# Substitutions in an antibody Fv against a bacterial thioredoxin family protein

We start with an antibody Fv that sits on a bacterial thioredoxin family protein mainly through its heavy CDR3 loop, with heavy CDR1 and the light chain on the flanks. Nobody has made or assayed these binders, so every structure and every effect on binding is a prediction.

The target: MLKEINEACLDGFLVHPVAVLIFSSPWCTSCKKLATSLEGLCRRLESRVAFGMCDISANPSIPSKMQVFSVPALIVFKEGREVRRLQGQASEAEISKALEVYL

The starting design: VH: QVQLVQSGAEVKKPGASVKVSCKASGYTFTDFYIHWVRQAPGQGLEWMGWIDPEDGETNYAQKFQGRVTMTRDTSISTAYMELSRLRSDDTAVYYCARSIKIRYGGKYFVFRYWGQGTLVTVSS VL: DIQMTQSPSSLSASVGDRVTITCRASQSITNYLNWYQQKPGKAPKLLIYAADSLRSGVPSRFSGSGSGTDFTLTISSLQPEDFATYYCQQGGSDYVTFGQGTKVEIK

Predicted complex (target, then binder):
């Protein structure tokens, strides 16, 4: 399951060696499909990758400082720094491939 | 692989200064904070401060303000901690440790990598 | 300054024992709490970060729990290599604070 990320827990999330932050909103149908499609990947990689979700309507400051202007969006962090960004709908396979080089 | 290698042990007299080095390898030196932590014999760990190697910004623990100076040389990926006006109770092992810099301004310090420590003995 | 208080200061235990060490912060630090192991003559070694996240390569008998002000490190079945001093550390403020340490000794 994707951990909900807000300002109070953001820094604790970003210190993971590899972290993936997914931006969504309550009315975004494609975000819900993306989250569901990633459940298997999250389980397979839970010991190596921290997965989180930011609701942009509940936490507008996070997408603002990360310059996320639409959902769904996904940012990969390595050692606290952004290393990859995917905008729009992406498959589990595309996300898995994007992560490979950082694992 | 990440490594932090510190300079060798030092013996100093009260009133002198000591400068300990910490040479980093296996990563981009300017992307991470370097912290200094000391441990007196039989005592716990005491944080002294950090330096940002990118721009040289420092933040010192209040106890050491005015006596500690942290610097770096990015050309050789080396951080330095200098402690002046030494007293016998400054006898300790001095460690360097690395923490990540959270790009979006977050402050959560986790020390995954440590130097081997440098014993500084202050005695008359 | 955020003060970190560990309990107990020391304990004696046998191989196979379950060991519990607590750490209390003087104010909420959410989950910005780390645990370290230190053996004599060695640098501290990170075991757990973000209160409950196990560092890669640390045995699964180590676990962390807690949030806010009260945190626990548990060793489910103590091994000979676990006799060491353990430190908690808060890392979520402008400065860093360590607990005073807990020495785990052989009984």
């Amino acid at each position: 399951m994707l951990k909900e990320i807000n300002e109070a827990c953001l820094d604790g999330f970003l210190v993971h060696p590899v972290a993936v932050l997914i931006f969504s909103s309550p009315w975004c149908t494609s975000c819900k499909k993306l989250a569901t499609s990633l459940e298997g990947l999250c389980r397979r990689l839970e010991s190596r990758v921290a997965f989180g979700m930011c609701d942009i309507s509940a936490n507008p400051s996070i997408p603002s400082k990360m310059q996320v202007f639409s959902v769904p969006a996904l940012i990969v962090f390595k050692e606290g720094r952004e290393v990859r960004r995917l905008q729009g709908q992406a498959s589990e396979a595309e996300i898995s491939k994007a992560l490979e080089v950082y694992l | 692989q990440v490594q932090l290698v510190q300079s060798g042990a030092e013996v100093k007299k009260p009133g002198a200064s000591v400068k300990v080095s910490c040479k980093a390898s296996g990563y981009t030196f300017t992307d991470f904070y370097i912290h200094w932590v000391r441990q007196a014999p039989g005592q716990g760990l005491e944080w002294m401060g950090w330096i940002d190697p990118e721009d040289g910004e420092t933040n010192y623990a209040q106890k050491f303000q005015g006596r500690v100076t942290m610097t770096r040389d990015t050309s050789i990926s080396t951080a330095y901690m200098e402690l002046s006006r030494l007293r016998s109770d400054d006898t300790a092992v001095y460690y360097c440790a690395r923490s990540i810099k959270i790009r979006y301004g977050g402050k959560y310090f986790v020390f995954r990598y440590w130097g081997q420590g440098t014993l500084v003995t202050v005695s008359s | 300054d955020i003060q970190m208080t560990q309990s107990p200061s020391s304990l004696s235990a046998s191989v196979g024992d379950r060991v519990t060490i607590t750490c209390r912060a003087s104010q909420s630090i959410t989950n910005y709490l780390n645990w370290y192991q230190q053996k004599p003559g060695k640098a501290p070694k990170l075991l757990i970060y973000a209160a409950d996240s196990l560092r890669s390569g640390v045995p699964s008998r180590f676990s962390g729990s807690g949030s806010g002000t009260d945190f626990t490190l548990t060793i489910s079945s103590l091994q000979p290599e676990d006799f060491a001093t353990y430190y908690c550390q808060q890392g979520g403020s402008d400065y860093v604070t360590f607990g005073q340490g807990t020495k785990v000794e052989i009984k």

Numbering runs sequentially along each chain, without an antibody numbering scheme. Binder residues are marked heavy or light.

Heavy Ile100, Ile102, Tyr108 and Val110 gather around target Val15, on a helix that also presents Asp11 and Gly12. Heavy Tyr104 reaches target Lys65, Met66 and Phe77, while heavy Asp31, Arg98 and Arg103 form salt bridges with target Arg81, Glu79 and Glu82, respectively. We compare each variant with the incumbent, the best design so far.

## Heavy Tyr104→Gly/Gly106→Asp and light Tyr32→Arg/Tyr49→Arg

Together, these substitutions are expected to reduce affinity sharply. The variant has no reliable modelled pose, so we cannot inspect new contacts. It gives up three tyrosines that lie against the target, a plausible cost, though we cannot single one out. We keep the starting design.

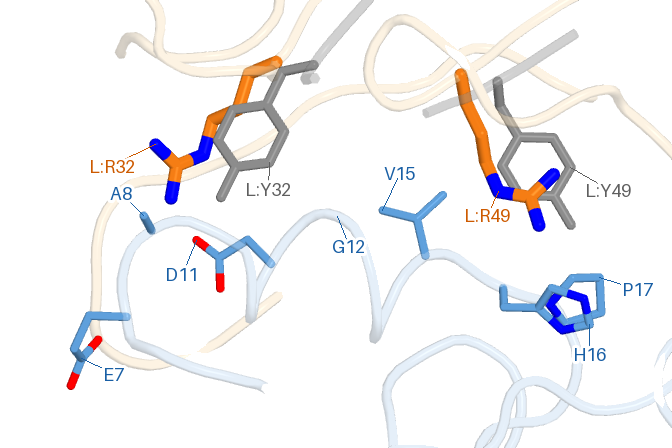
Light Tyr32→Arg/Tyr49→Arg near target Asp11, Gly12, Val15 and His16, with old side chains in gray, new ones in orange and target residues in blue. In every panel, a dashed line is a polar contact in that particular model; the text follows the consensus of the predictions, so the two can differ.

## Heavy Val110→Phe

Phenylalanine at this CDR3 position is expected to reduce affinity, and we leave it behind. Both side chains contact target Val15, but nearby contacts shift: heavy Tyr108 leaves target Asp11, and heavy Arg112 trades its hydrogen bond to the Val15 backbone for a salt bridge with target Glu79. The ring may be too bulky for this cluster.

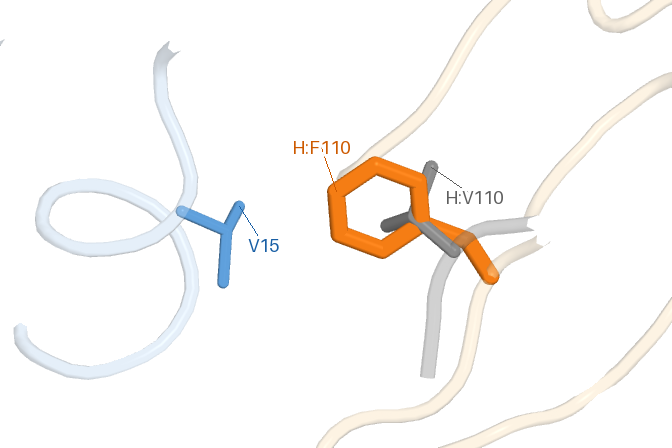
Heavy Val110→Phe beside target Val15.

## Light Tyr32→Lys

This CDR1 substitution is expected to enhance affinity. The tyrosine rests on target Asp11 and Gly12 and hydrogen-bonds to the Ala8 backbone. Lysine forms a salt bridge with Asp11, and light Ala50 now meets Gly12. Pairing the charge seems worth more than the ring, and this variant becomes the incumbent.

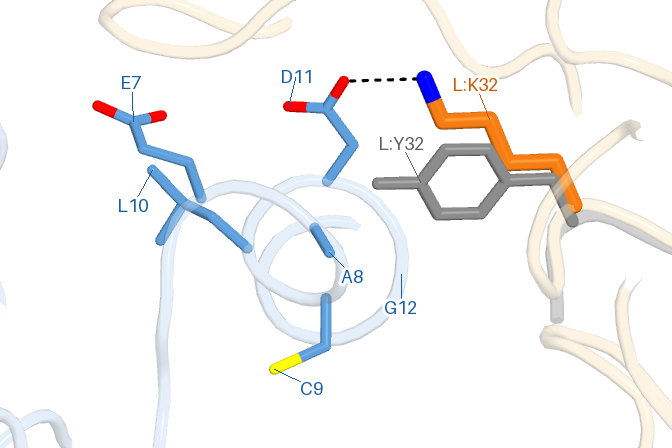
Light Tyr32→Lys with target Ala8, Asp11 and Gly12.

## Heavy Asp31→Glu/Gly105→Trp/Gly106→Lys and light Lys32→Tyr

We expect this combination to reduce affinity greatly. Heavy Glu31 keeps the bridge to target Arg81, heavy Trp105 adds contact with target Leu10, Asp11 and Lys65, and heavy Lys106 finds no stable partner. Restoring light Tyr32 sacrifices the Asp11 salt bridge, and replacing two glycines may also strain the loop. The incumbent stays.

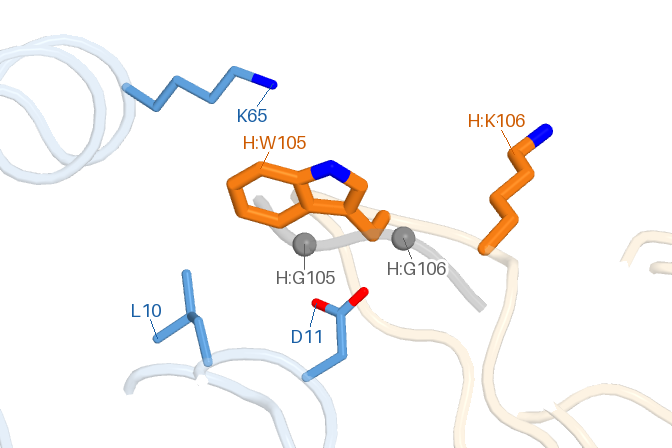
Heavy Gly105→Trp/Gly106→Lys near target Leu10, Asp11 and Lys65.

## Light Tyr49→Leu

Leucine at this framework position is expected to leave affinity about the same. Tyrosine lies against target Val15 and His16 and hydrogen-bonds to the histidine, whereas leucine only grazes them. Those contacts appear dispensable, but with nothing gained, we retain tyrosine.

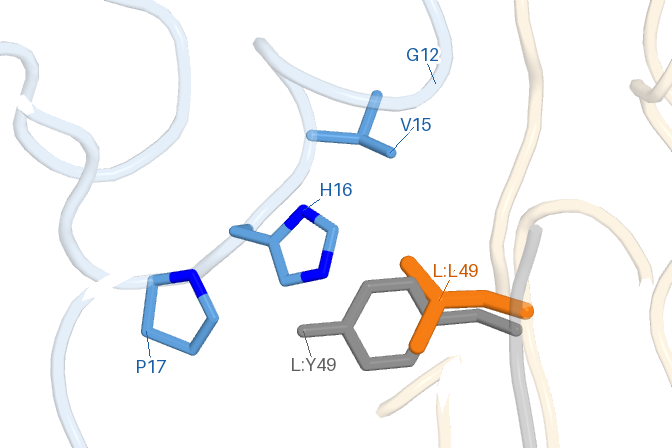
Light Tyr49→Leu near target Val15 and His16.

## Heavy Arg103→Gln

Here the substitution is expected to enhance affinity. In the incumbent, this CDR3 arginine has lost its starting bonds and merely brushes target Gly80. Glutamine makes a backbone-to-backbone hydrogen bond with Gly80, rests against target Arg81 and hydrogen-bonds to the Glu82 backbone. A neutral amide probably sits more easily beside the positive Arg81. We carry it forward.

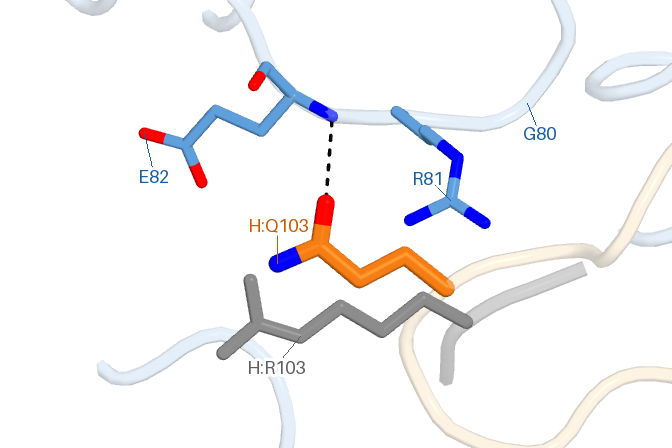
Heavy Arg103→Gln alongside target Gly80, Arg81 and Glu82.

## Heavy Ile102→Leu/Arg112→Phe and light Thr30→Tyr/Ala50→Val

As a group, these are expected to enhance affinity. Heavy Leu102 preserves contact with target Asp11, Leu14 and Val15. Heavy Phe112 stays on target Pro17 but gives up the arginine's hydrogen bond to the Val15 backbone. Light Tyr30 extends from target Ala8 to Cys9, and light Val50 still covers Gly12.

Surrounding hydrogen bonds rearrange too, with the one to target His16 passing from light Tyr49 to Ser53. Better nonpolar packing is a reasonable explanation, but we cannot divide the credit. All four substitutions enter the incumbent.

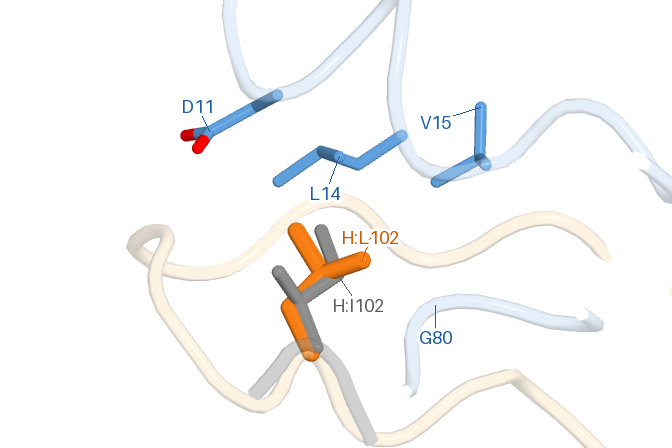
Heavy Ile102→Leu with target Asp11, Leu14 and Val15.

## Heavy Tyr104→Asn and light Tyr49→Ile/Val50→Tyr/Ser53→Arg

This variant is expected to reduce affinity by a wide margin. Heavy Asn104 turns to target Asp11 and Leu14, abandoning Lys65, Met66, Phe77 and Glu82. Light Ile49 scarcely reaches target Val15, while light Tyr50 adds Cys9. Light Arg53 keeps the His16 bond but approaches the like-charged target Lys3. Lost aromatic packing and repulsion could both contribute, and we adopt none of it.

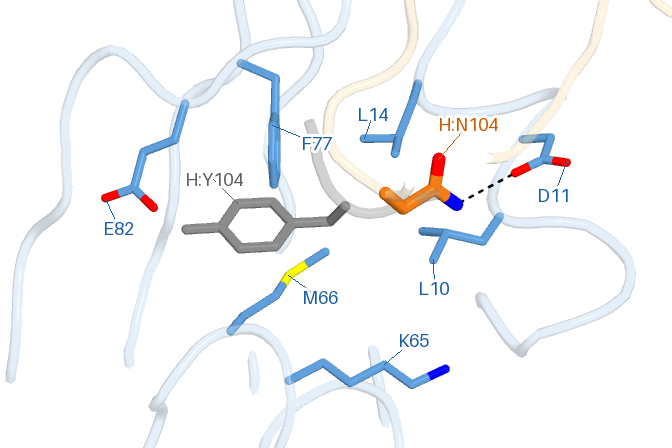
Heavy Tyr104→Asn among target Asp11, Leu14, Lys65, Met66, Phe77 and Glu82.

## Heavy Asp31→Glu/Arg98→Asn/Tyr108→Arg and light Tyr49→Val

These four are expected to reduce affinity substantially. Heavy Glu31 holds on to target Arg81, but heavy Asn98 loses the salt bridge to Glu79. Heavy Arg108 contacts target Asp11 and Val15 without the tyrosine's coverage of Gly12, and light Val49 shifts from Val15 and His16 to Pro17. The missing bridge is one suspect among several. The incumbent stands.

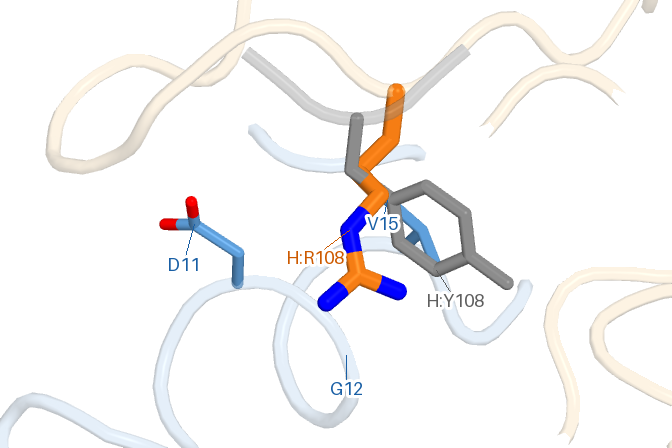
Heavy Tyr108→Arg over target Asp11, Gly12 and Val15.

## Heavy Phe32→Lys

We expect essentially unchanged affinity from this CDR1 substitution. Lysine keeps the phenylalanine's contact with target Glu79 and adds a salt bridge, while heavy Asp31 loses its packing against target Arg81. Since heavy Arg98 already pairs with Glu79, a second positive charge may add little. Phenylalanine stays.

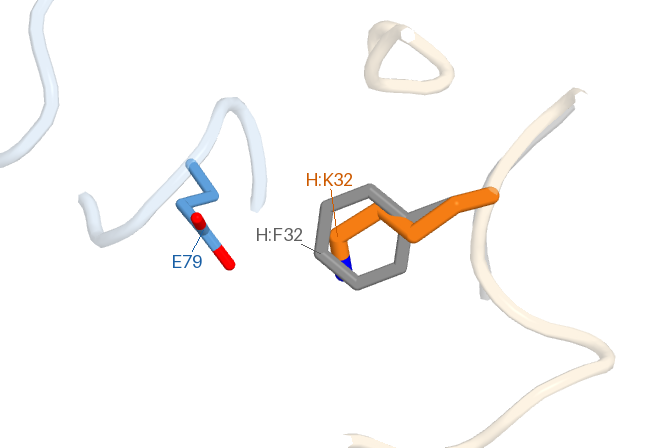
Heavy Phe32→Lys beside target Glu79.

## Heavy Ile100→Gly

Removing this CDR3 side chain is expected to make little difference to affinity. Its contacts with target Val15 and Glu79 vanish, and light Tyr49 picks up Pro17. The contacts do not readily explain this tolerance. We keep isoleucine.

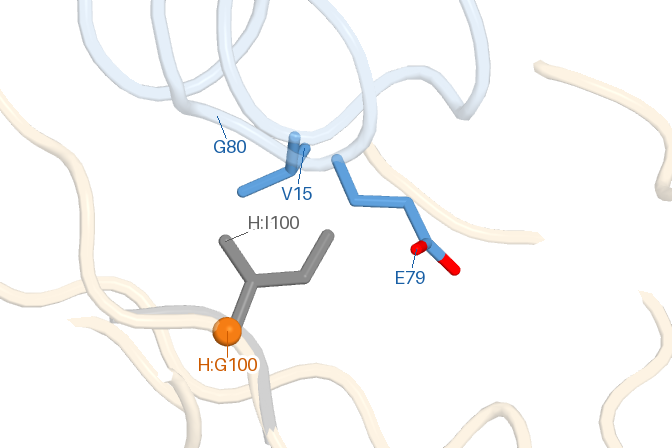
Heavy Ile100→Gly near target Val15 and Glu79.

## Heavy Asp31→Gly

With glycine here in CDR1, expected affinity holds roughly level. The aspartate's packing and salt bridge with target Arg81 give way to a backbone hydrogen bond with the same residue. Either that bond compensates or the bridge is worth little. Aspartate remains.

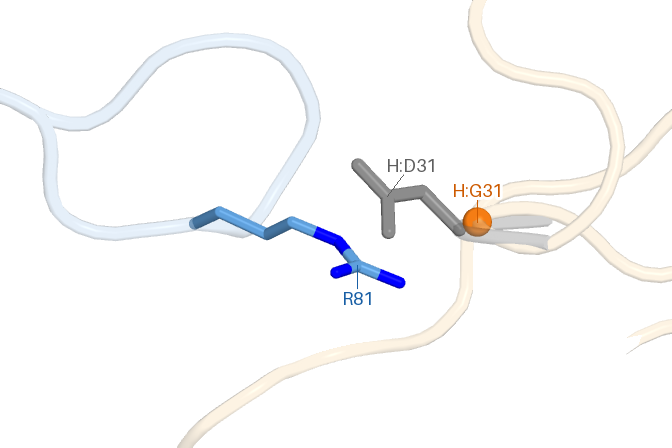
Heavy Asp31→Gly next to target Arg81.

## Heavy Arg98→Phe

This substitution at the base of CDR3 is expected to reduce affinity. Phenylalanine cannot replace the salt bridge to target Glu79 and makes no lasting contact, and heavy Phe32 loses Glu79 as well. Arginine appears to organize this edge of the interface, and we keep it.

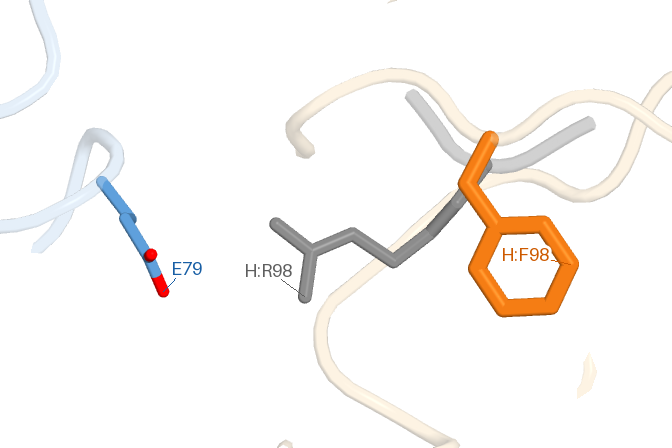
Heavy Arg98→Phe near target Glu79.

## Heavy Gln103→Arg/Tyr104→Phe/Phe112→Tyr and light Tyr49→Phe

The expected affinity of this variant is close to the incumbent's. Heavy Arg103 loses the glutamine's hydrogen bonds and brings its charge near target Arg81. Heavy Phe104 drops the bond to target Glu82 but keeps Lys65, Met66 and Phe77 and adds Leu14. Heavy Tyr112 gains a bond to the target Val15 backbone, and light Phe49 preserves its predecessor's packing.

Gains and losses may cancel, and the result suggests that the ring at heavy 104 matters more than its hydroxyl. The incumbent is unchanged.

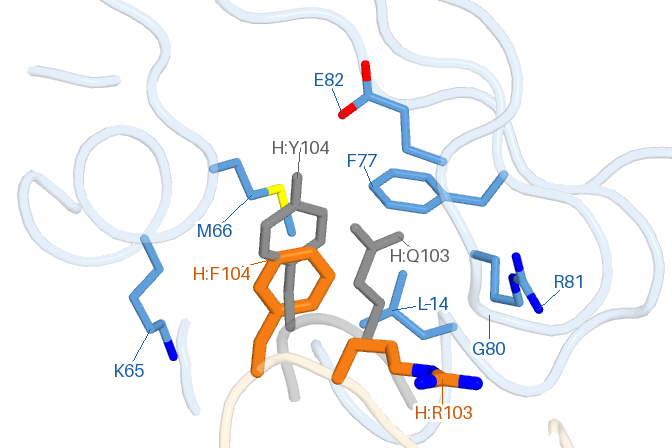
Heavy Tyr104→Phe/Gln103→Arg with target Lys65, Met66, Phe77, Arg81 and Glu82.

## Light Tyr30→Leu

Affinity is expected to stay much as it is with this CDR1 substitution. Tyrosine covers target Ala8 and Cys9, while leucine only skims Ala8. That ring therefore seems to contribute little on its own, though we retain it.

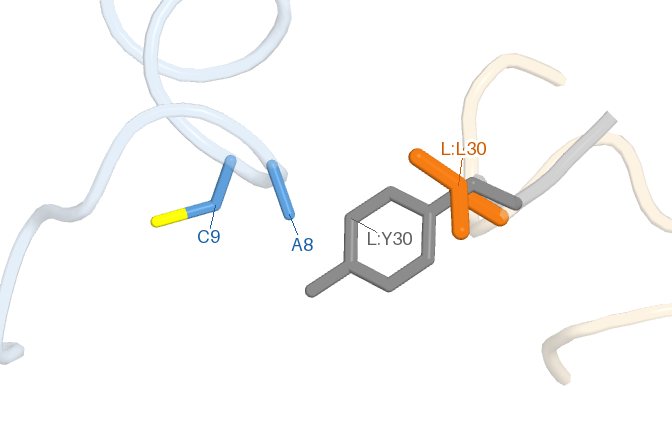
Light Tyr30→Leu near target Ala8 and Cys9.

## Heavy Ile100→Val

Shortening this side chain is expected to have no appreciable effect on affinity. Valine preserves contact with target Val15 and Glu79. As glycine is also tolerated, this looks like a permissive position, and isoleucine stays.

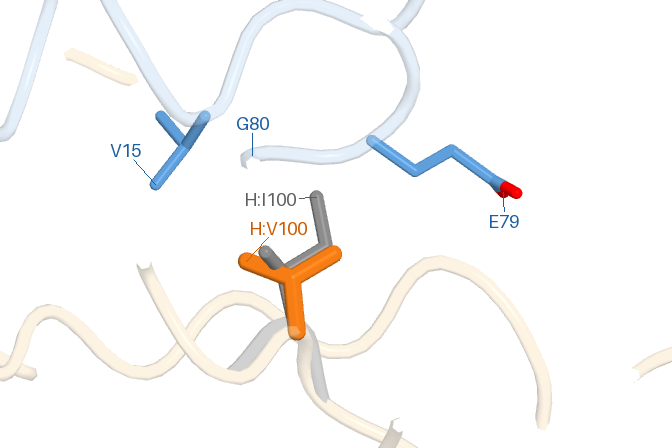
Heavy Ile100→Val with target Val15 and Glu79.

## Heavy Phe32→Val/Arg98→Gln/Val110→Ala/Phe112→Tyr

This set is expected to reduce affinity severely. Heavy Val32 and Gln98 both lose target Glu79, and heavy Ala110 and Leu102 both lose Val15. Heavy Tyr112 hydrogen-bonds to the target Val15 backbone but leaves Pro17. Loosening two patches at once probably explains the drop, and we discard the variant.

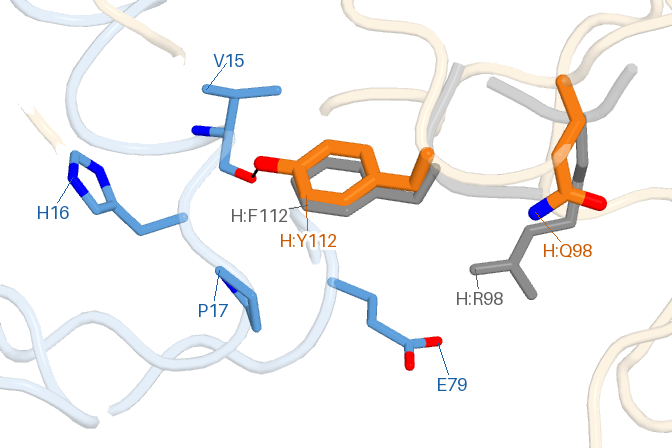
Heavy Phe112→Tyr/Arg98→Gln near target Val15, Pro17 and Glu79.

## The final design and what this target wants

The best design carries heavy Ile102→Leu/Arg103→Gln/Arg112→Phe and light Thr30→Tyr/Tyr32→Lys/Ala50→Val. It is expected to enhance affinity greatly over the start, and its interface is modelled with confidence.

Its sequence: VH: QVQLVQSGAEVKKPGASVKVSCKASGYTFTDFYIHWVRQAPGQGLEWMGWIDPEDGETNYAQKFQGRVTMTRDTSISTAYMELSRLRSDDTAVYYCARSIKLQYGGKYFVFFYWGQGTLVTVSS VL: DIQMTQSPSSLSASVGDRVTITCRASQSIYNKLNWYQQKPGKAPKLLIYVADSLRSGVPSRFSGSGSGTDFTLTISSLQPEDFATYYCQQGGSDYVTFGQGTKVEIK

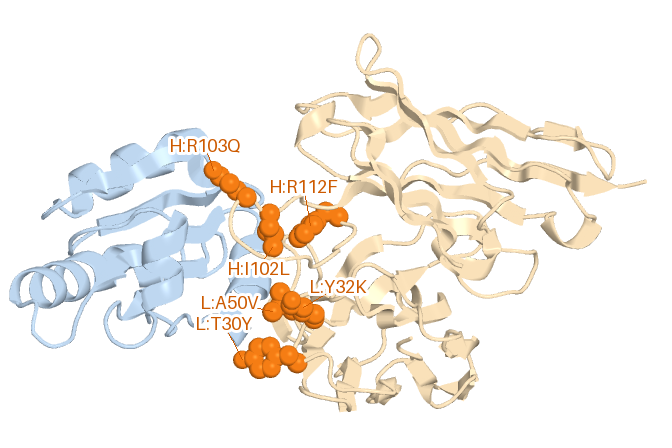
The whole final complex, with the target in pale blue, the binder in pale orange and side chains that differ from the start as orange spheres.

The predictions favor a nonpolar cluster around target Val15, with heavy Leu102, Tyr108 and a compact Val110, and with heavy Phe112 on the neighboring Pro17. They favor lysine at light 32 for target Asp11, arginine at heavy 98 for Glu79, and neutral glutamine at heavy 103 along the backbone from target Gly80 to Glu82. An aromatic ring at heavy 104, against target Lys65, Met66 and Phe77, also looks valuable, although that evidence comes only from combined substitutions.

Heavy 31, 32 and 100 and light 30 and 49 tolerate the single substitutions tried. What the predictions advise against is a bulky ring at heavy 110, giving up the salt bridges from heavy 98 or light 32, and probably a positive charge at heavy 103 beside target Arg81.